User: The target is a CesT family type III secretion system chaperone from a Parachlamydiaceae bacterium.

Target sequence: MVTDYFGTLLQELGKILEIPDLHSDRNNSCQITLKNGLVFQLEFDRSGAFIVLGADLGVVPPGKYRENLFREALKANDMPYPTHGILAYSKKSDRLVIFEKLRSHELTGEAIAAEIIPFSEKAIIWKEALERSDIPIINQALNFQRSSGMFGLRP

Starting minibinder: MSDEYVDFFFSEYDSSLPKQFREKVEELPLEDNETYTIRLESDGEEVEVTFFVFKGEVFIIKIR

How does this design sit?

Advisor: Every structure and outcome here is a computer prediction, with binding judged from a modelled interface rather than measured. The binder's strands lie against the target's sheet: Phe52 on target Phe99 and Lys101, Phe59 on target Ala88 to Ser90, and Glu57 beside target Ser90 to Lys92. Its first helix meets the target helix bearing Glu67, Phe70, Arg71 and Leu74.

User: In the binder, what about leucine in place of Asp3, methionine in place of Phe52 and glutamate in place of Lys55?

Advisor: Asp3 has no steady contact, Phe52 rests on target Phe99 and Lys101, and Lys55 pairs with target Glu43. The design scores level with the start, which remains the parent sequence. Methionine keeps both partners, while Glu55 faces a like charge, suggesting that salt bridge is dispensable.

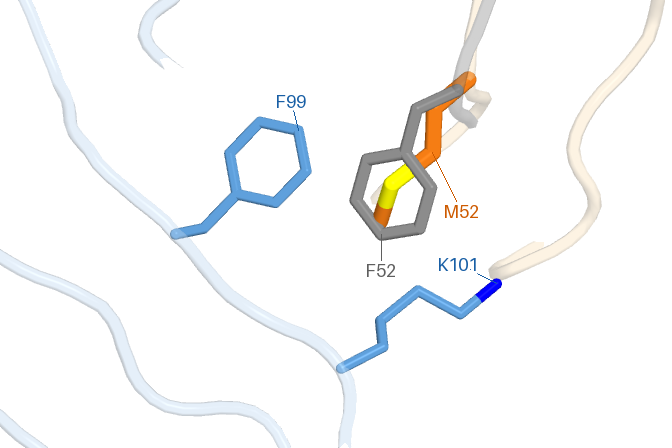
Methionine in place of Phe52 beside target Phe99 and Lys101, with the old side chain gray, the new orange and target residues blue. The close-ups each come from a single predicted structure, whose polar contacts are dashed; only those that persist from model to model count as bonds in the text.

User: And leucine in place of Ser11, asparagine in place of Asp32 and arginine in place of Lys55?

Advisor: Ser11 has no steady partner, Asp32 lies near target Asp45, and Lys55 pairs with target Glu43. This scores above the parent sequence and replaces it. Arginine keeps the salt bridge and Leu11 makes no lasting contact. Neutral Asn32 may help by removing repulsion.

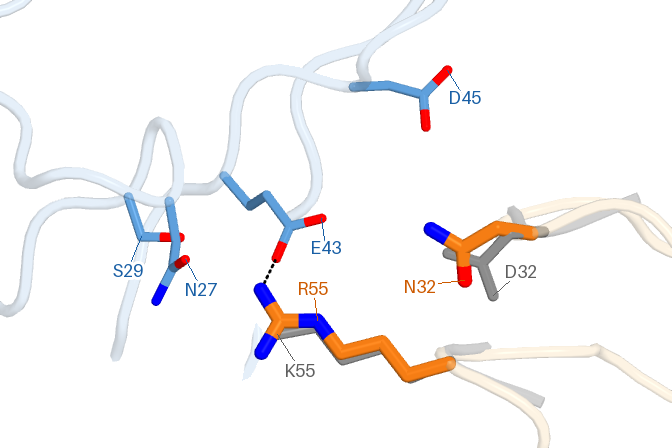
Arginine in place of Lys55 and asparagine in place of Asp32, near target Glu43 and Asp45.

User: What about isoleucine in place of Asp7 and glutamate in place of Tyr13?

Advisor: Asp7 lies against target Lys91; Tyr13 makes no steady contact. The design scores above the parent sequence, so both substitutions carry forward. Ile7 meets target Glu67, and Glu13 forms a salt bridge with target Lys91. Either nonpolar packing or charge pairing could be responsible.

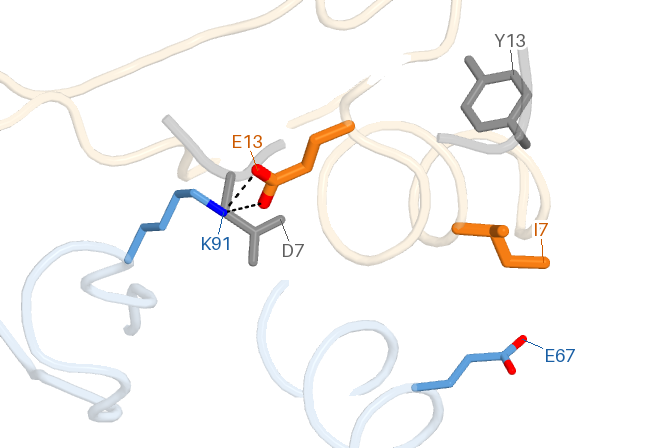
Isoleucine in place of Asp7 and glutamate in place of Tyr13, near target Glu67 and Lys91, with the old binder overlaid on the new pose.

User: Lysine in place of Phe8, arginine in place of Pro18, serine in place of Glu26 and serine in place of Ile61?

Advisor: Only Ile61 currently engages the target, touching its Ile86 and making a backbone hydrogen bond to its Asn77. Scoring above the parent sequence, this design succeeds it. The pose shifts: Lys8 reaches target Glu67, Arg18 reaches target Lys91, and Ser61 keeps the backbone bond. Binder Ile7, Leu11 and Glu31 gain target Leu74, Tyr89 and Arg46 respectively, so the benefit may come from reseating the binder.

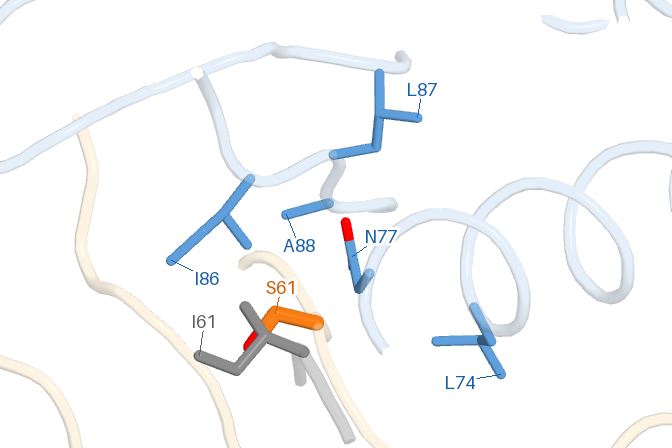
Serine in place of Ile61, near target Asn77 and Ile86.

User: How about leucine in place of Phe10 and proline in place of Val58?

Advisor: Phe10 lacks a steady contact; Val58 has a backbone hydrogen bond to target Ser90. The pair scores above the parent sequence and is kept. Leu10 grazes target Lys91, Pro58 retains the bond, and binder Phe54 gains target Ala55. Proline might stiffen the strand, though the contacts explain little.

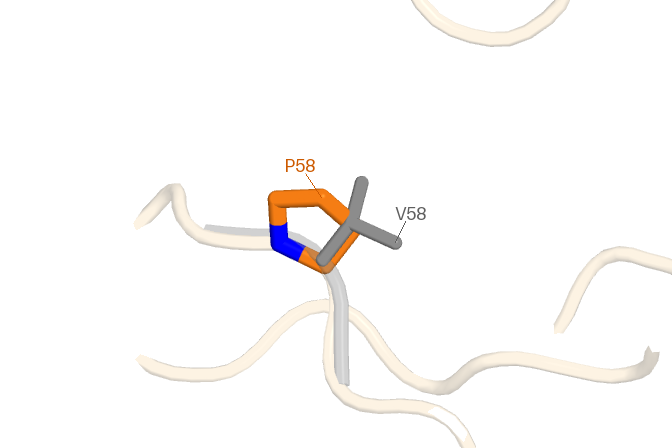
Proline in place of Val58, with no target residue close enough to draw.

User: Threonine in place of Val25, threonine in place of Arg39 and leucine in place of Ser42?

Advisor: None steadily touches the target. The design scores about the same, and the parent sequence stays. The new side chains also miss the interface, which probably explains it.

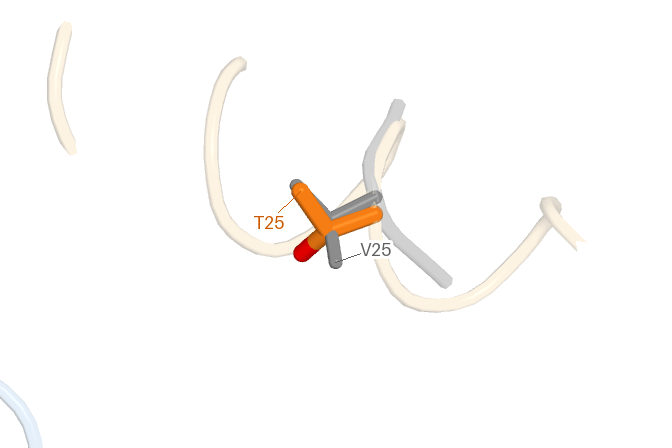
Threonine in place of Val25, with no target residue nearby.

User: What of methionine in place of Leu10, arginine in place of Asn33, aspartate in place of Glu57 and tyrosine in place of Phe59?

Advisor: Leu10 grazes target Lys91, Asn33 hydrogen-bonds to target Glu43 and Lys101, Glu57 to target Ser90 and Ser93, and Phe59 covers target Ala88 to Ser90, Arg95 and Val97. This scores far below the parent sequence. Met10 gains packing, Arg33 pairs with target Glu43, and Tyr59 keeps the ring's contacts. Asp57 pairs with target Lys92 but loses both serine bonds, plausibly because it is too short.

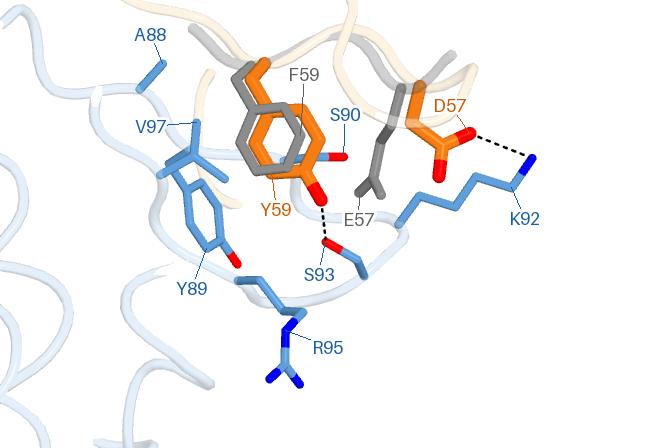
Tyrosine in place of Phe59 and aspartate in place of Glu57, near target Tyr89, Ser90, Lys92 and Ser93.

User: Isoleucine in place of Glu4, tryptophan in place of Phe54 and tyrosine in place of Phe59?

Advisor: Glu4 brushes target Arg71, Phe54 covers target Gln41, Gly54, Ala55 and Val97, and Phe59 covers the neighboring patch. The design scores below the parent sequence. Ile4 makes no contact, Trp54 keeps its partners, and Tyr59 loses target Arg95. Binder Ile7 leaves target Phe70 and Leu74, so a loosened helix may contribute.

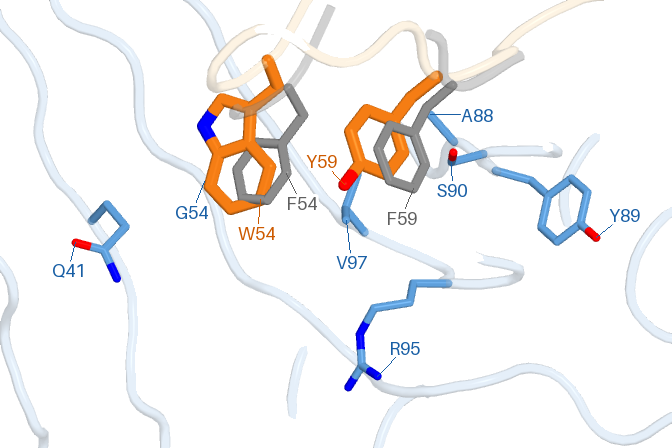
Tyrosine in place of Phe59 and tryptophan in place of Phe54, near target Gln41, Tyr89 and Val97.

User: And leucine in place of Phe52, glutamine in place of Arg55, glutamine in place of Glu57 and aspartate in place of Ser61?

Advisor: Phe52 touches target Phe99 and Lys101, while the others bond to target Gln41, the two serines and Asn77 respectively. The result scores far below the parent sequence. Leu52 loses target Lys101, Gln55 loses its bond, and Gln57 keeps the serines but loses target Lys92. Asp61 puts a charge against nonpolar target Ile86, Ala88 and Phe99. Any of these could be costly.

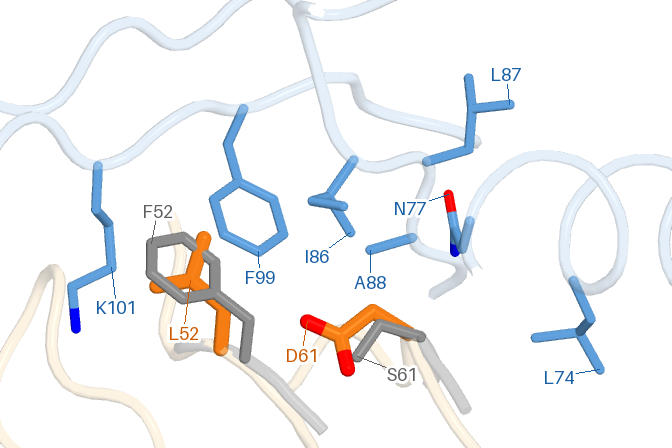
Aspartate in place of Ser61 and leucine in place of Phe52, near target Ile86, Phe99 and Lys101.

User: Lysine in place of Leu10 and aspartate in place of Glu57?

Advisor: Leu10 hardly reaches target Lys91, whereas Glu57 holds target Ser90, Lys92 and Ser93. The pair scores far below the parent sequence. Lys10 has no steady partner, Asp57 again swaps the hydrogen bonds for a salt bridge, and binder Pro58 loses target Ser90. Negative charge alone seems insufficient.

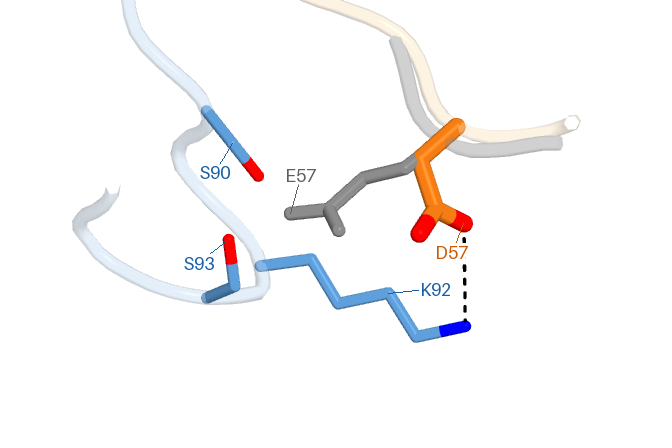
Aspartate in place of Glu57, near target Ser90, Lys92 and Ser93.

User: What about glutamine in place of Glu13, isoleucine in place of Arg55, alanine in place of Glu57 and leucine in place of Phe59?

Advisor: Glu13 now only brushes target Lys91, Arg55 bonds to target Gln41, Glu57 holds the serines, and Phe59 covers the target's sheet. This design scores far below the parent sequence. Gln13, Ile55 and Ala57 make little or no contact, and Leu59 loses target Tyr89 and Arg95. Lost hydrogen bonds and thinner packing probably add up.

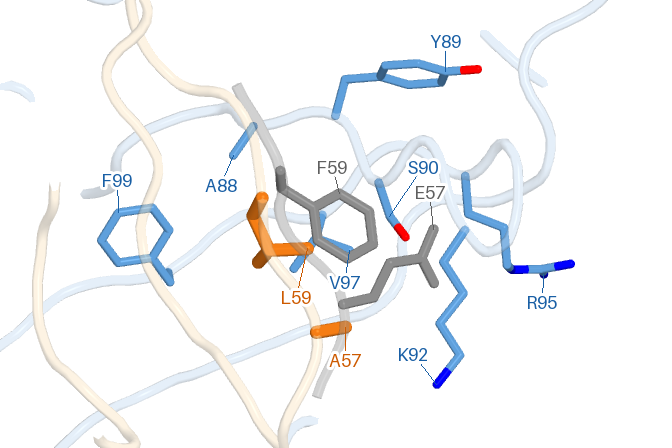
Leucine in place of Phe59 and alanine in place of Glu57, near target Tyr89, Ser90 and Lys92.

User: Tyrosine in place of Glu57 and phenylalanine in place of Ile60?

Advisor: Glu57 bonds to the target serines; Ile60 touches target Phe70 and pairs backbones with target Tyr89. Together the substitutions score far below the parent sequence. Tyr57 merely leans on target Lys92, and Phe60 keeps only the backbone bond. Both rings may fit poorly.

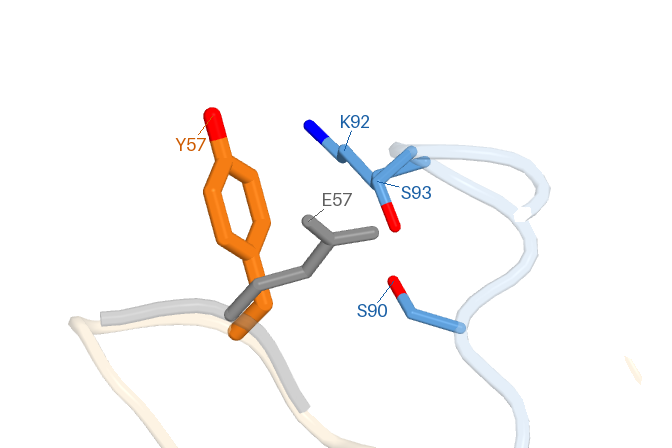
Tyrosine in place of Glu57, near target Ser90, Lys92 and Ser93.

User: Arginine in place of Leu10, asparagine in place of Glu57 and methionine in place of Phe59?

Advisor: Leu10 skims target Lys91, while Glu57 and Phe59 surround target Ser90. The design scores far below the parent sequence. Arg10 has no steady contact, Asn57 loses the serine bonds, and Met59 loses target Arg95. The pose shifts and binder Ile7 leaves the target helix, perhaps because the strand anchors less well.

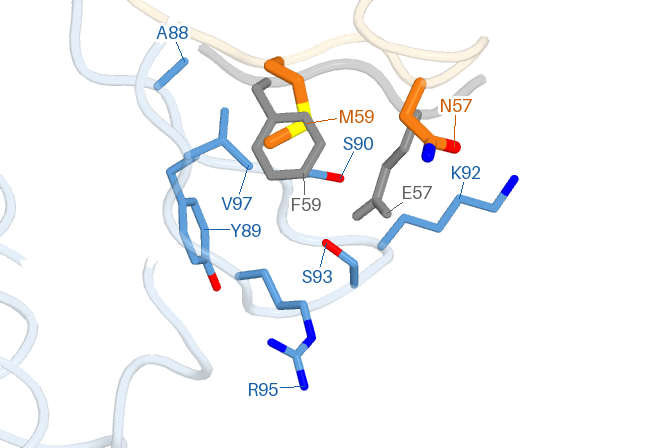
Methionine in place of Phe59 and asparagine in place of Glu57, near target Ser90, Ser93 and Arg95.

User: How about tryptophan in place of Phe52 and glutamine in place of Ser61?

Advisor: Phe52 rests on target Phe99 and Lys101; Ser61 has its backbone bond to target Asn77. This scores below the parent sequence. Trp52 trades target Lys101 for Val97, Gln61 adds target Ile86 and Phe99, and binder Glu31 loses its salt bridge. The extra bulk may crowd this patch.

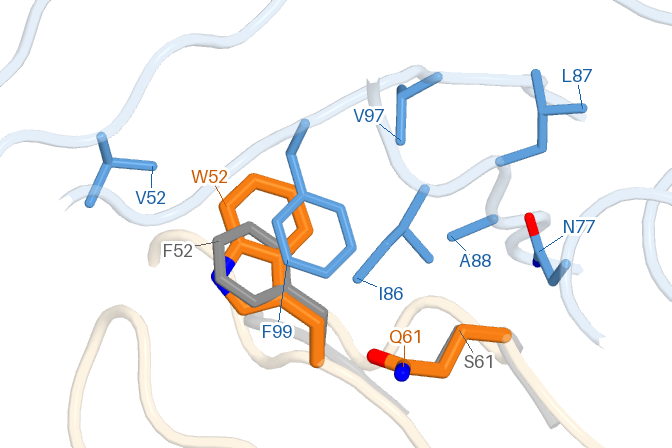
Glutamine in place of Ser61 and tryptophan in place of Phe52, near target Ile86, Val97 and Phe99.

User: Alanine in place of Ile7, glutamine in place of Glu31 and proline in place of Ile60?

Advisor: Ile7 contacts target Phe70, Arg71 and Leu74, Glu31 pairs with target Arg46, and Ile60 holds target Phe70 and Tyr89. The combination scores far below the parent sequence. Nearly all those contacts vanish. Proline lacks an amide hydrogen, which likely breaks the strand pairing, though its share of the loss is unknown.

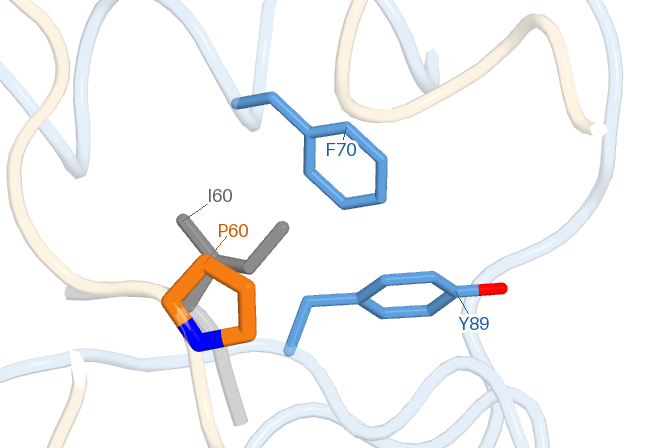
Proline in place of Ile60, near target Phe70 and Tyr89.

User: Isoleucine in place of Leu11, asparagine in place of Arg55 and valine in place of Phe59?

Advisor: Leu11 touches target Arg66, Glu67, Phe70 and Tyr89, Arg55 bonds to target Gln41, and Phe59 spans the target's sheet. The design scores below the parent sequence. Asn55 keeps the bond, but Ile11 loses target Glu67 and Tyr89, and Val59 loses target Arg95. These beta-branched side chains probably lack the reach.

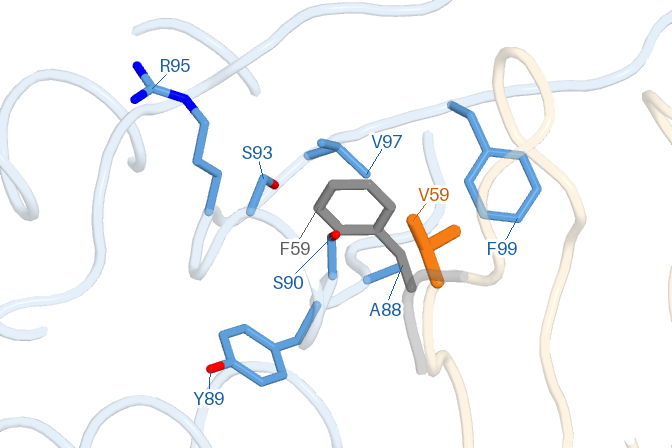
Valine in place of Phe59, near target Tyr89, Arg95 and Val97.

User: And leucine in place of Arg18, serine in place of Asn33 and glutamine in place of Arg55?

Advisor: Arg18 touches target Lys91, Asn33 meets target Glu43, Val52 and Lys101, and Arg55 bonds to target Gln41. This scores on a par with the parent sequence, which stays. Those contacts survive, apart from the bond to target Lys101, which binder Thr35 now engages. That may explain the tolerance.

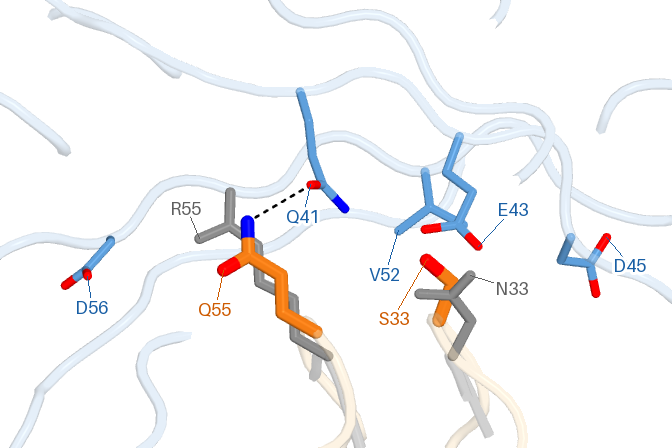
Serine in place of Asn33 and glutamine in place of Arg55, near target Gln41, Glu43 and Val52.

User: Which design is best overall?

Advisor: The one that adds Leu10 and Pro58 to the earlier retained substitutions. It scores far above the start, with a confidently predicted interface.

Its sequence: MSDEYVIKFLLEEDSSLRKQFREKVSELPLENNETYTIRLESDGEEVEVTFFVFRGEPFISKIR

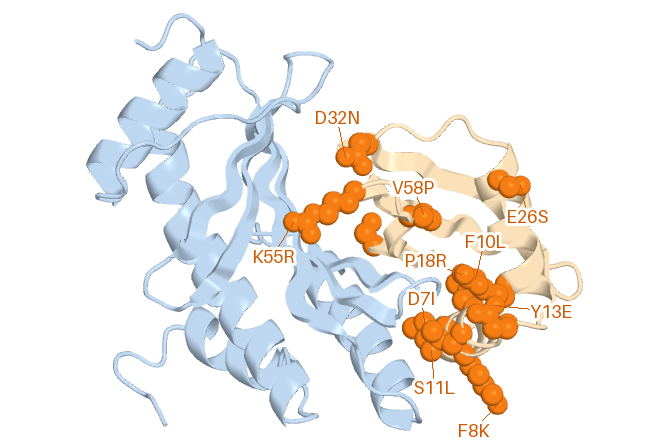
The whole complex, with the target pale blue, the binder pale orange and side chains that differ from the start as orange spheres.

User: What does this target want from a binder?

Advisor: The predictions favor a binder strand paired with target Tyr89 through Ile60, with glutamate at 57 reaching target Ser90, Lys92 and Ser93. Every design replacing Glu57 scores far below its parent sequence, although none changes it alone. They also favor phenylalanines at binder 52, 54 and 59 across the target's sheet, aliphatic Ile7 and Leu11 around target Phe70, a small serine at 61, and Glu31 opposite target Arg46. Binder positions 33 and 55 appear to tolerate some other polar side chains.

Since substitutions come in groups, the cautions are inferences: avoid shortening or neutralizing Glu57, proline at 60, charge or bulk at 61, resizing the three phenylalanines, and trimming the helix's nonpolar contacts.